Researcher: What surface does this 93-residue minibinder cover on its target, a halobacterial output domain-containing protein from Natrialbaceae?

Target: MPSTDDPTDASDADEPAYTTTFDPDGGERASEAVITAVAALTGNRPVDLEPLYEVVDPDALDSLIDHARRTDAGTHELWFAYAGYGIGVRSDGRIQFYDGAAPTA

Starting binder: SLAEAFFEAFKENARREGVDVSLYDGISPEEPMLIFQTLRAPIRKLAEEPGLSEEERRRLAAVSVRVKAKGAEEEAVISAEAMWKGYLYFLQQ

This is the structural model for those sequences.
Amino acid sequence: MPSTDDPTDASDADEPAYTTTFDPDGGERASEAVITAVAALTGNRPVDLEPLYEVVDPDALDSLIDHARRTDAGTHELWFAYAGYGIGVRSDGRIQFYDGAAPTA
Amino acid sequence: SLAEAFFEAFKENARREGVDVSLYDGISPEEPMLIFQTLRAPIRKLAEEPGLSEEERRRLAAVSVRVKAKGAEEEAVISAEAMWKGYLYFLQQ
């Protein structure tokens, strides 16, 4: 049986398959949150995943998030494809996972 | 500064390709260099790896940062491909 029966879900083709958060102000790294979530979603150990650095620089990603937070520079979102998911990482600490490709702008 | 020069070259190249560069008005001069650093892996692969499949190339080119500056009504989208082209233009100046 489907886990949702909310009619509004049927009209929203852009809803993520999964959403999680990390605390960028509390020292949690976006790069690690992505890896942890993907490992859990796919049932893999992190060491068995495609290395994240093949798609984005993980340290620079974490620095971009930190910069956006420290300077109050508006909302930044990094979008990339990784491990079969389209992934959006937001500077407010939200991470969205889509089956297949990320939604287009 | 170097970051300012890079940003101006990036904007000039984007304008030449038909982008409305006013979308970038809320972005500070140092942010495009930081975005370049974040996207350097897909940029390097696009520039340097000869064996990429079309699917891999498309996936790497589509990596992007979206910025909605404070007060802006629209977000700016900066892809790895756009950043790579801006960087190449910068080097030729």
């Amino acid at each position: 049986m489907p886990s949702t029966d909310d009619p509004t879900d049927a009209s929203d083709a852009d809803e993520p398959a999964y959403t999680t958060t990390f605390d960028p102000d509390g020292g949690e790294r976006a790069s690690e949150a992505v890896i942890t979530a993907v490992a859990a979603l796919t049932g893999n150990r992190p060491v068995d995943l495609e290395p994240l650095y093949e798609v984005v620089d993980p340290d620079a990603l974490d620095s971009l998030i930190d910069h956006a937070r420290r300077t109050d520079a508006g909302t930044h979102e990094l979008w990339f494809a990784y491990a079969g998911y389209g992934i959006g990482v937001r500077s407010d600490g939200r991470i969205q996972f889509y089956d297949g490709a990320a939604p287009t702008a | 500064s170097l970051a300012e020069a890079f940003f101006e070259a990036f904007k000039e190249n984007a304008r030449r390709e038909g982008v409305d560069v006013s979308l970038y008005d809320g972005i500070s001069p140092e942010e495009p260099m930081l975005i370049f650093q974040t996207l350097r892996a897909p940029i390097r692969k696009l520039a340097e790896e000869p064996g990429l499949s079309e699917e891999e190339r498309r996936r790497l080119a589509a990596v992007s940062v979206r910025v909605k500056a404070k007060g802006a009504e629209e977000e700016a989208v900066i892809s790895a491909e756009a950043m790579w082209k801006g960087y190449l233009y910068f080097l030729q100046q």

Modeller: A binder helix lies across target Asp57, Leu64 and His67, while a binder strand pairs with target Thr75, Glu77 and Trp79. All structures and effects here come from comparing computed predictions, not from measurements.

Researcher: The first candidate puts aspartate in place of binder Glu30, which touches target His67, and proline in place of Arg66, which pairs with target Glu77 and contacts Trp79 and Ala105. Does it lose affinity?

Modeller: Yes, predicted affinity falls sharply. Asp30 has no stable contact, and backbone bonds to target Glu77 and Thr75 disappear. Proline lacks an amide hydrogen, so it plausibly disrupts strand pairing.

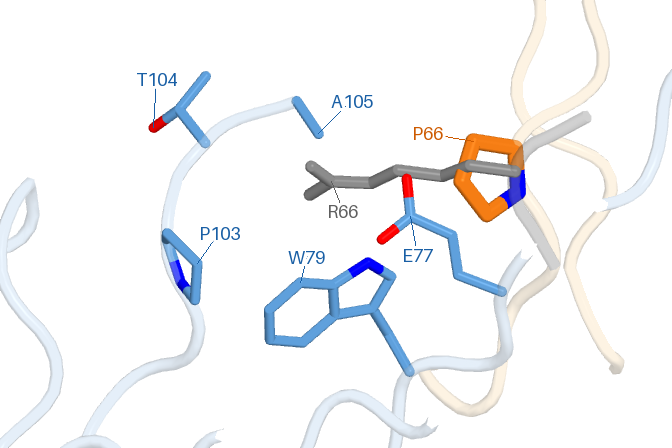
Proline in place of Arg66 near target Glu77 and Trp79, with the old side chain gray, the new orange and target residues blue. Throughout, dashed lines are the polar contacts of just the one model drawn; the text counts only contacts that most of the models share.

Researcher: Does leucine in place of Gln37, with proline in place of Ala69, strengthen binding? The glutamine grazes target Asp57 and Ala60, the alanine target Ala73 and Gly74.

Modeller: Yes, predicted binding strengthens, making this the reference for further mutations. Both new residues remain peripheral, but binder Glu31 gains packing against target Leu64 and His76. Proline may stiffen its loop, though neither mutation is isolated.

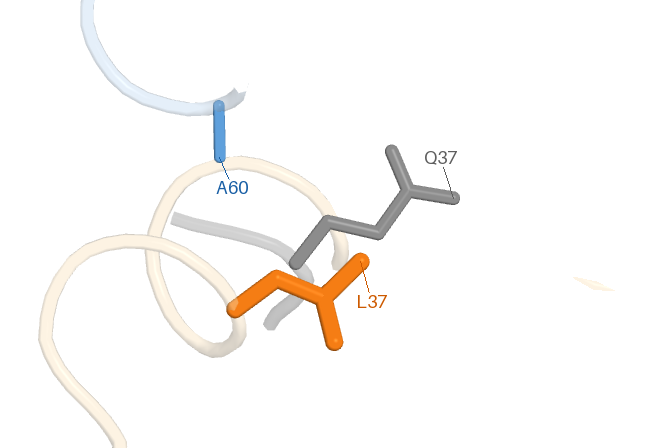
Leucine in place of Gln37, near target Ala60.

Researcher: Take glutamine in place of Ile35, which rests on target Leu64, and threonine in place of Ala62, which skims target Trp79 and Ala102. Worth synthesizing for tighter binding?

Modeller: Probably not; predicted binding looks unchanged, so the reference stays. Gln35 still meets target Leu64, perhaps covering for isoleucine, and Thr62 contacts target Ala102.

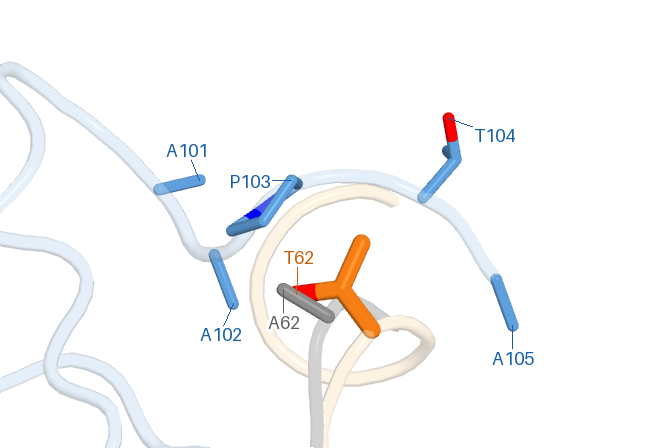
Threonine in place of Ala62, near target Ala102.

Researcher: Would proline in place of Arg66, paired with target Glu77, and arginine in place of Lys70, salt-bridged to target Asp72, compromise the hold?

Modeller: Yes, the modelled hold suffers badly. The binder shifts, Arg70 finds no lasting partner, and Pro66 touches target Glu77 and Trp79 without the backbone bond. Broken pairing is again a likely cause.

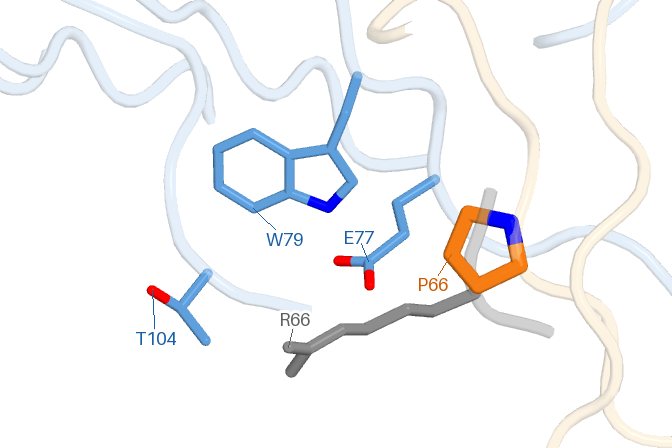
Proline in place of Arg66, near target Glu77 and Trp79.

Researcher: Verdict on tyrosine in place of Leu37, which brushes target Asp57 and Ala60, and glycine in place of Leu39, which sits against target Leu78 and Phe80?

Modeller: Detrimental, as modelled. Tyr37 stays marginal, while Gly39 loses that hydrophobic packing and binder Val63 leaves target Phe80. Glycine probably leaves a gap and may loosen the helix.

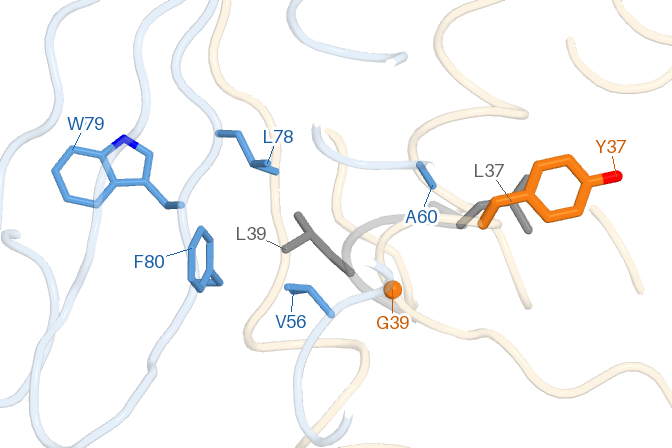
Glycine in place of Leu39 and tyrosine in place of Leu37, near target Ala60, Leu78 and Phe80.

Researcher: Binder Glu31 touches target Leu64 and hydrogen-bonds to His67 and His76; binder Ala41 grazes target Glu54 and Val55. Does histidine in place of Glu31, with valine in place of Ala41, lose affinity?

Modeller: Yes, predicted affinity drops. His31 keeps the bond to target His76 but loses the His67 bond and Leu64 contact, while Val41 meets target Glu54. A ring may suit these histidines less than a flexible carboxylate does.

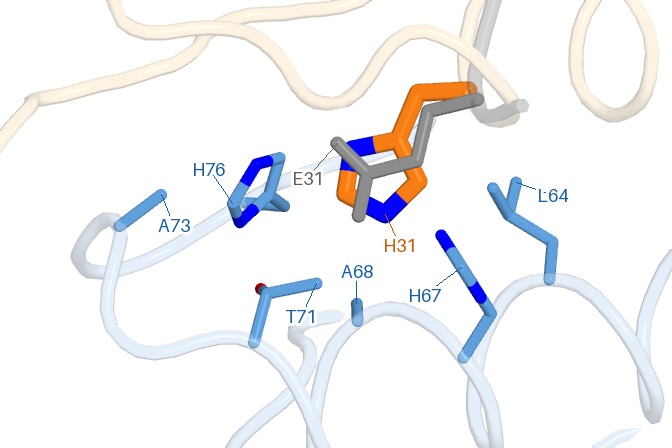
Histidine in place of Glu31, near target His67 and His76.

Researcher: Does glutamine in place of that same Glu31 strengthen binding, alongside alanine in place of Pro69, which skims target Gly74?

Modeller: No, computed binding gets much weaker. Gln31 touches both target histidines but hydrogen-bonds to neither, and Ala69 remains peripheral. Glutamate's charge may matter, although losing proline could contribute.

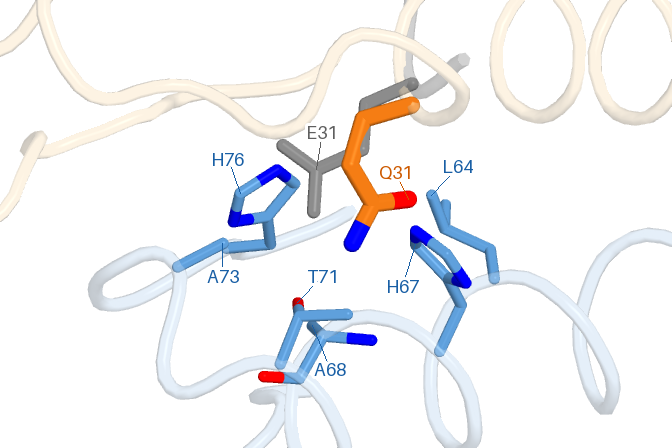
Glutamine in place of Glu31, near target His67 and His76.

Researcher: Consider glutamine in place of Leu37, at the fringe of target Asp57 and Ala60, and leucine in place of Lys68, backbone-paired with target Thr75. Worth making for tighter binding?

Modeller: Probably not; expected binding is about level, and neither mutation is kept. Both positions retain their contacts. Binder Lys45 gains a salt bridge to target Glu54 while binder Glu31 loses its bond to target His67, possibly an even trade.

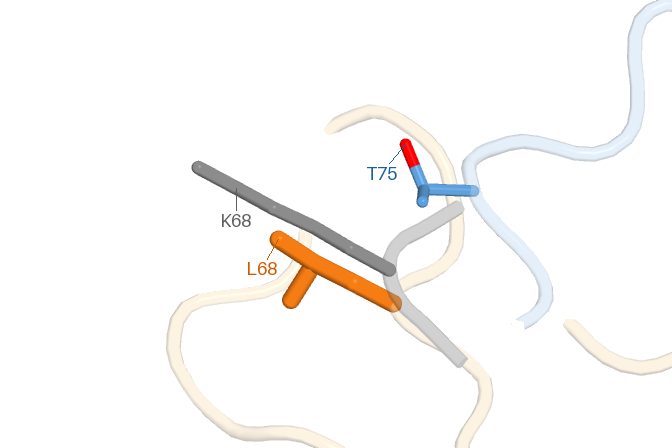
Leucine in place of Lys68, near target Thr75.

Researcher: Would leucine in place of Ala61, which lacks stable target contact, and isoleucine in place of Ala62, which brushes target Trp79 and Ala102, compromise the hold?

Modeller: Yes, a weaker hold is predicted. Leu61 stays unengaged, Ile62 only grazes target Trp79 and Ala81, and binder Glu30 leaves target His67. These contacts don't clearly explain the decline.

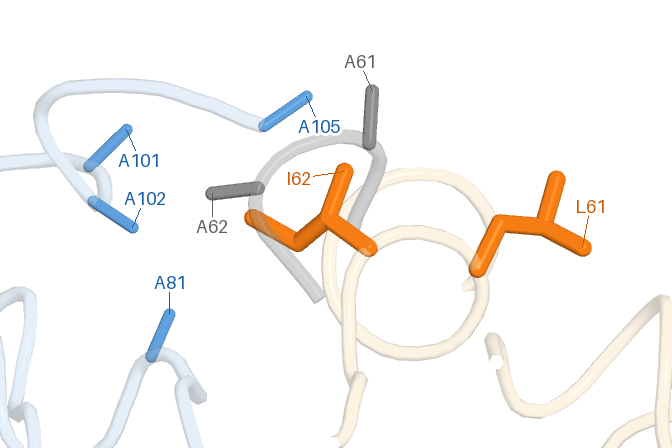
Isoleucine in place of Ala62 and leucine in place of Ala61, near target Ala81 and Ala102.

Researcher: Verdict on leucine in place of Lys68, paired with target Thr75, plus proline in place of Lys70, salt-bridged to target Asp72?

Modeller: Beneficial in the predictions, and this becomes the reference. Leu68 keeps the backbone bond, while Pro70 trades the salt bridge for packing against target Ala73 and Gly74. A rigid proline may fit that loop well. Leu68 brings no gain in its earlier combination, but could help here.

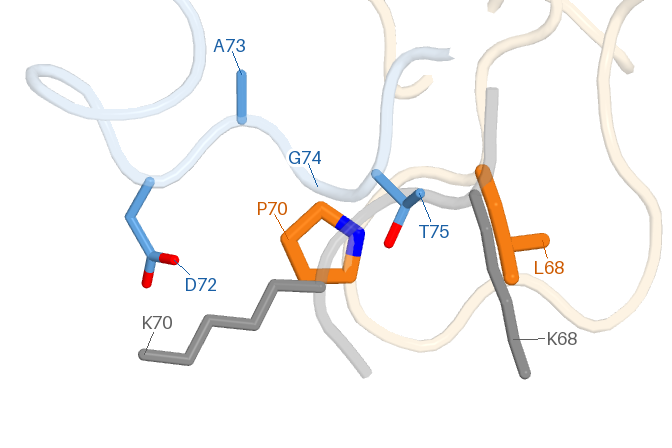
Proline in place of Lys70 and leucine in place of Lys68, along target Asp72 to Thr75.

Researcher: Is affinity lost with lysine in place of Leu68, paired with target Thr75, and glutamate in place of Leu88, which has no regular target partner?

Modeller: Yes, the predicted loss is large. Lys68 still pairs and Glu88 stays unengaged, so their contacts don't explain it. Elsewhere, binder Val65 leaves target Leu64. The new charges might unsettle the binder itself.

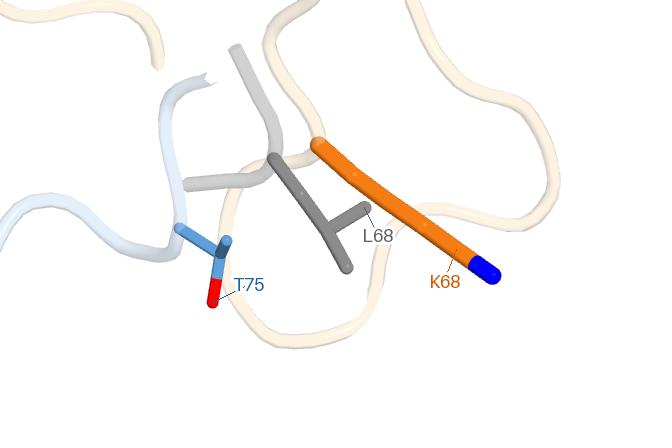
Lysine in place of Leu68, near target Thr75.

Researcher: Binder Glu31 now touches target His67 and His76, hydrogen-bonding to the latter. Does asparagine in place of Glu31 strengthen binding, with lysine in place of Leu68 opposite target Thr75?

Modeller: No, modelled binding is far weaker. Both positions keep their hydrogen bonds, but Asn31 no longer rests on target His67. It may be too short, though Lys68 could share the blame.

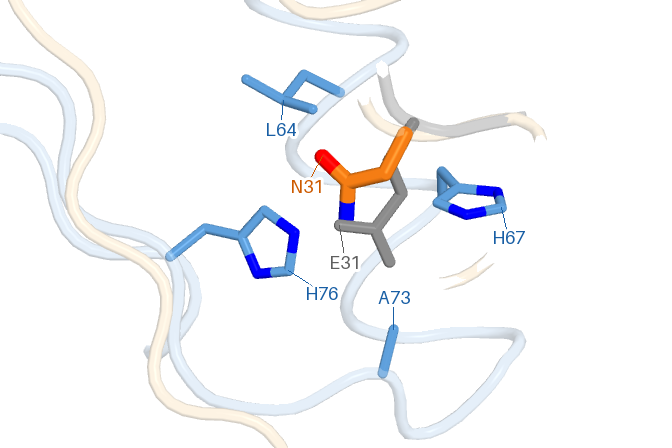
Asparagine in place of Glu31, near target His67 and His76.

Researcher: Is asparagine in place of Glu31, at those target histidines, worth synthesizing with glutamate in place of the unengaged Leu88?

Modeller: No, it is expected to bind far worse. Asn31 hydrogen-bonds to both histidines yet packs only against target His76, and Glu88 gains no partner. Hydrogen bonds alone seem insufficient, although Glu88 may carry its own cost.

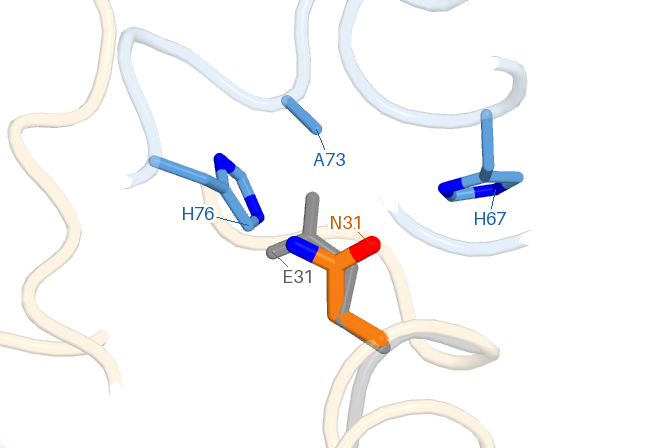
Asparagine in place of Glu31, near target His67, Ala73 and His76.

Researcher: Binder Ser64 pairs with target Trp79, and binder Arg66 leans on that ring while pairing with target Glu77. Would isoleucine in place of Ser64 and serine in place of Arg66 compromise the hold?

Modeller: Yes, severely, by prediction. Both backbone bonds survive and Ile64 contacts the ring, but Ser66 doesn't, and the binder moves. Side-chain shape along the strand probably helps set its position.

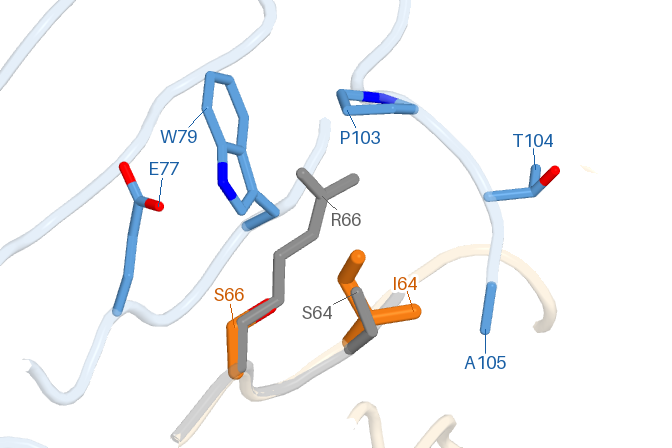
Serine in place of Arg66 and isoleucine in place of Ser64, near target Glu77 and Trp79.

Researcher: Verdict on asparagine in place of Glu31, against the target histidines, with threonine in place of Ser79, which lacks consistent target contact?

Modeller: Strongly detrimental, as computed. Thr79 remains unengaged, Asn31 holds target His76 but loses His67, and binder Pro70 leaves target Ala73. Shorter reach is again a plausible cause.

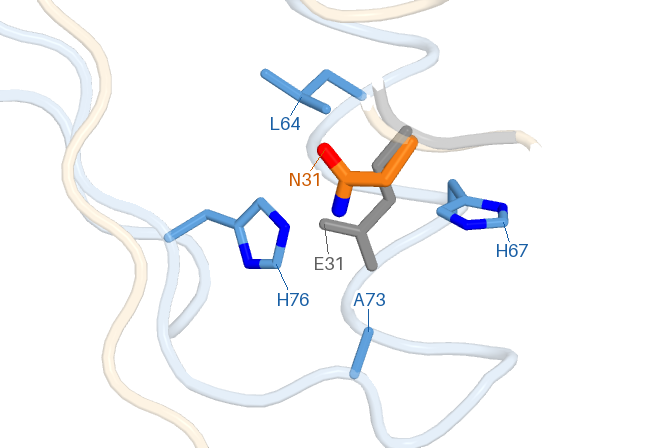
Asparagine in place of Glu31, near target Leu64, His67 and His76.

Researcher: Does asparagine in place of Glu31, at the same histidines, lose affinity alongside arginine in place of Trp84, which has no stable target partner?

Modeller: Yes, predicted affinity declines. Arg84 gains no partner, and Asn31 hydrogen-bonds to both histidines without packing against either, which suggests the packing matters.

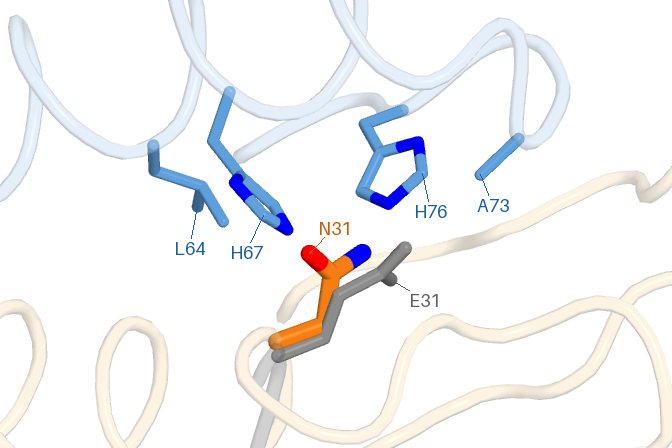
Asparagine in place of Glu31, near target His67 and His76.

Researcher: Which candidate is best overall?

Modeller: The one carrying Leu37, Leu68, Pro69 and Pro70. It is predicted to bind far better than the start, with a confidently modelled interface.

Final binder: SLAEAFFEAFKENARREGVDVSLYDGISPEEPMLIFLTLRAPIRKLAEEPGLSEEERRRLAAVSVRVLPPGAEEEAVISAEAMWKGYLYFLQQ

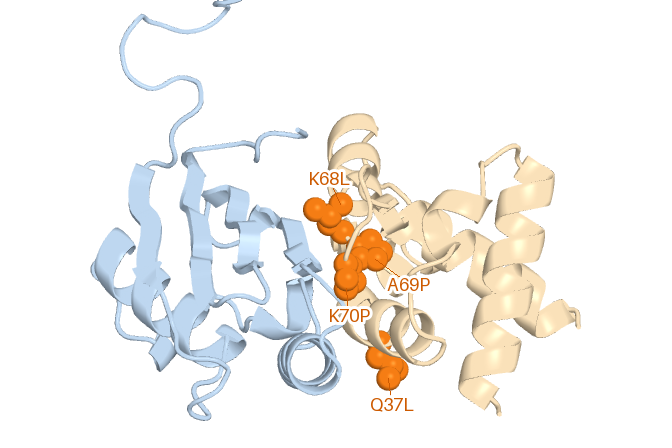
The final complex, with the target pale blue, the binder pale orange and side chains that differ from the start as orange spheres.

Researcher: So what does this target want from a binder?

Modeller: The predictions favor a strand whose residues 64, 66 and 68 pair with target Trp79, Glu77 and Thr75, with a long side chain at 66 over the tryptophan, followed by prolines beside target Ala73 and Gly74. On the binder helix, they favor Glu31 against target His67 and His76, hydrophobic residues at 34 and 35 over target Leu64, Thr38 bonding to the target backbone at Asp57 and Ala60, and hydrophobic bulk at 39.

They disfavor candidates with proline or serine at binder position 66, glycine at 39, histidine, glutamine or asparagine at 31, glutamate at 88, lysine restored at 68, or added bulk at both 61 and 62. Because the mutations come in pairs, each single-position preference remains an inference.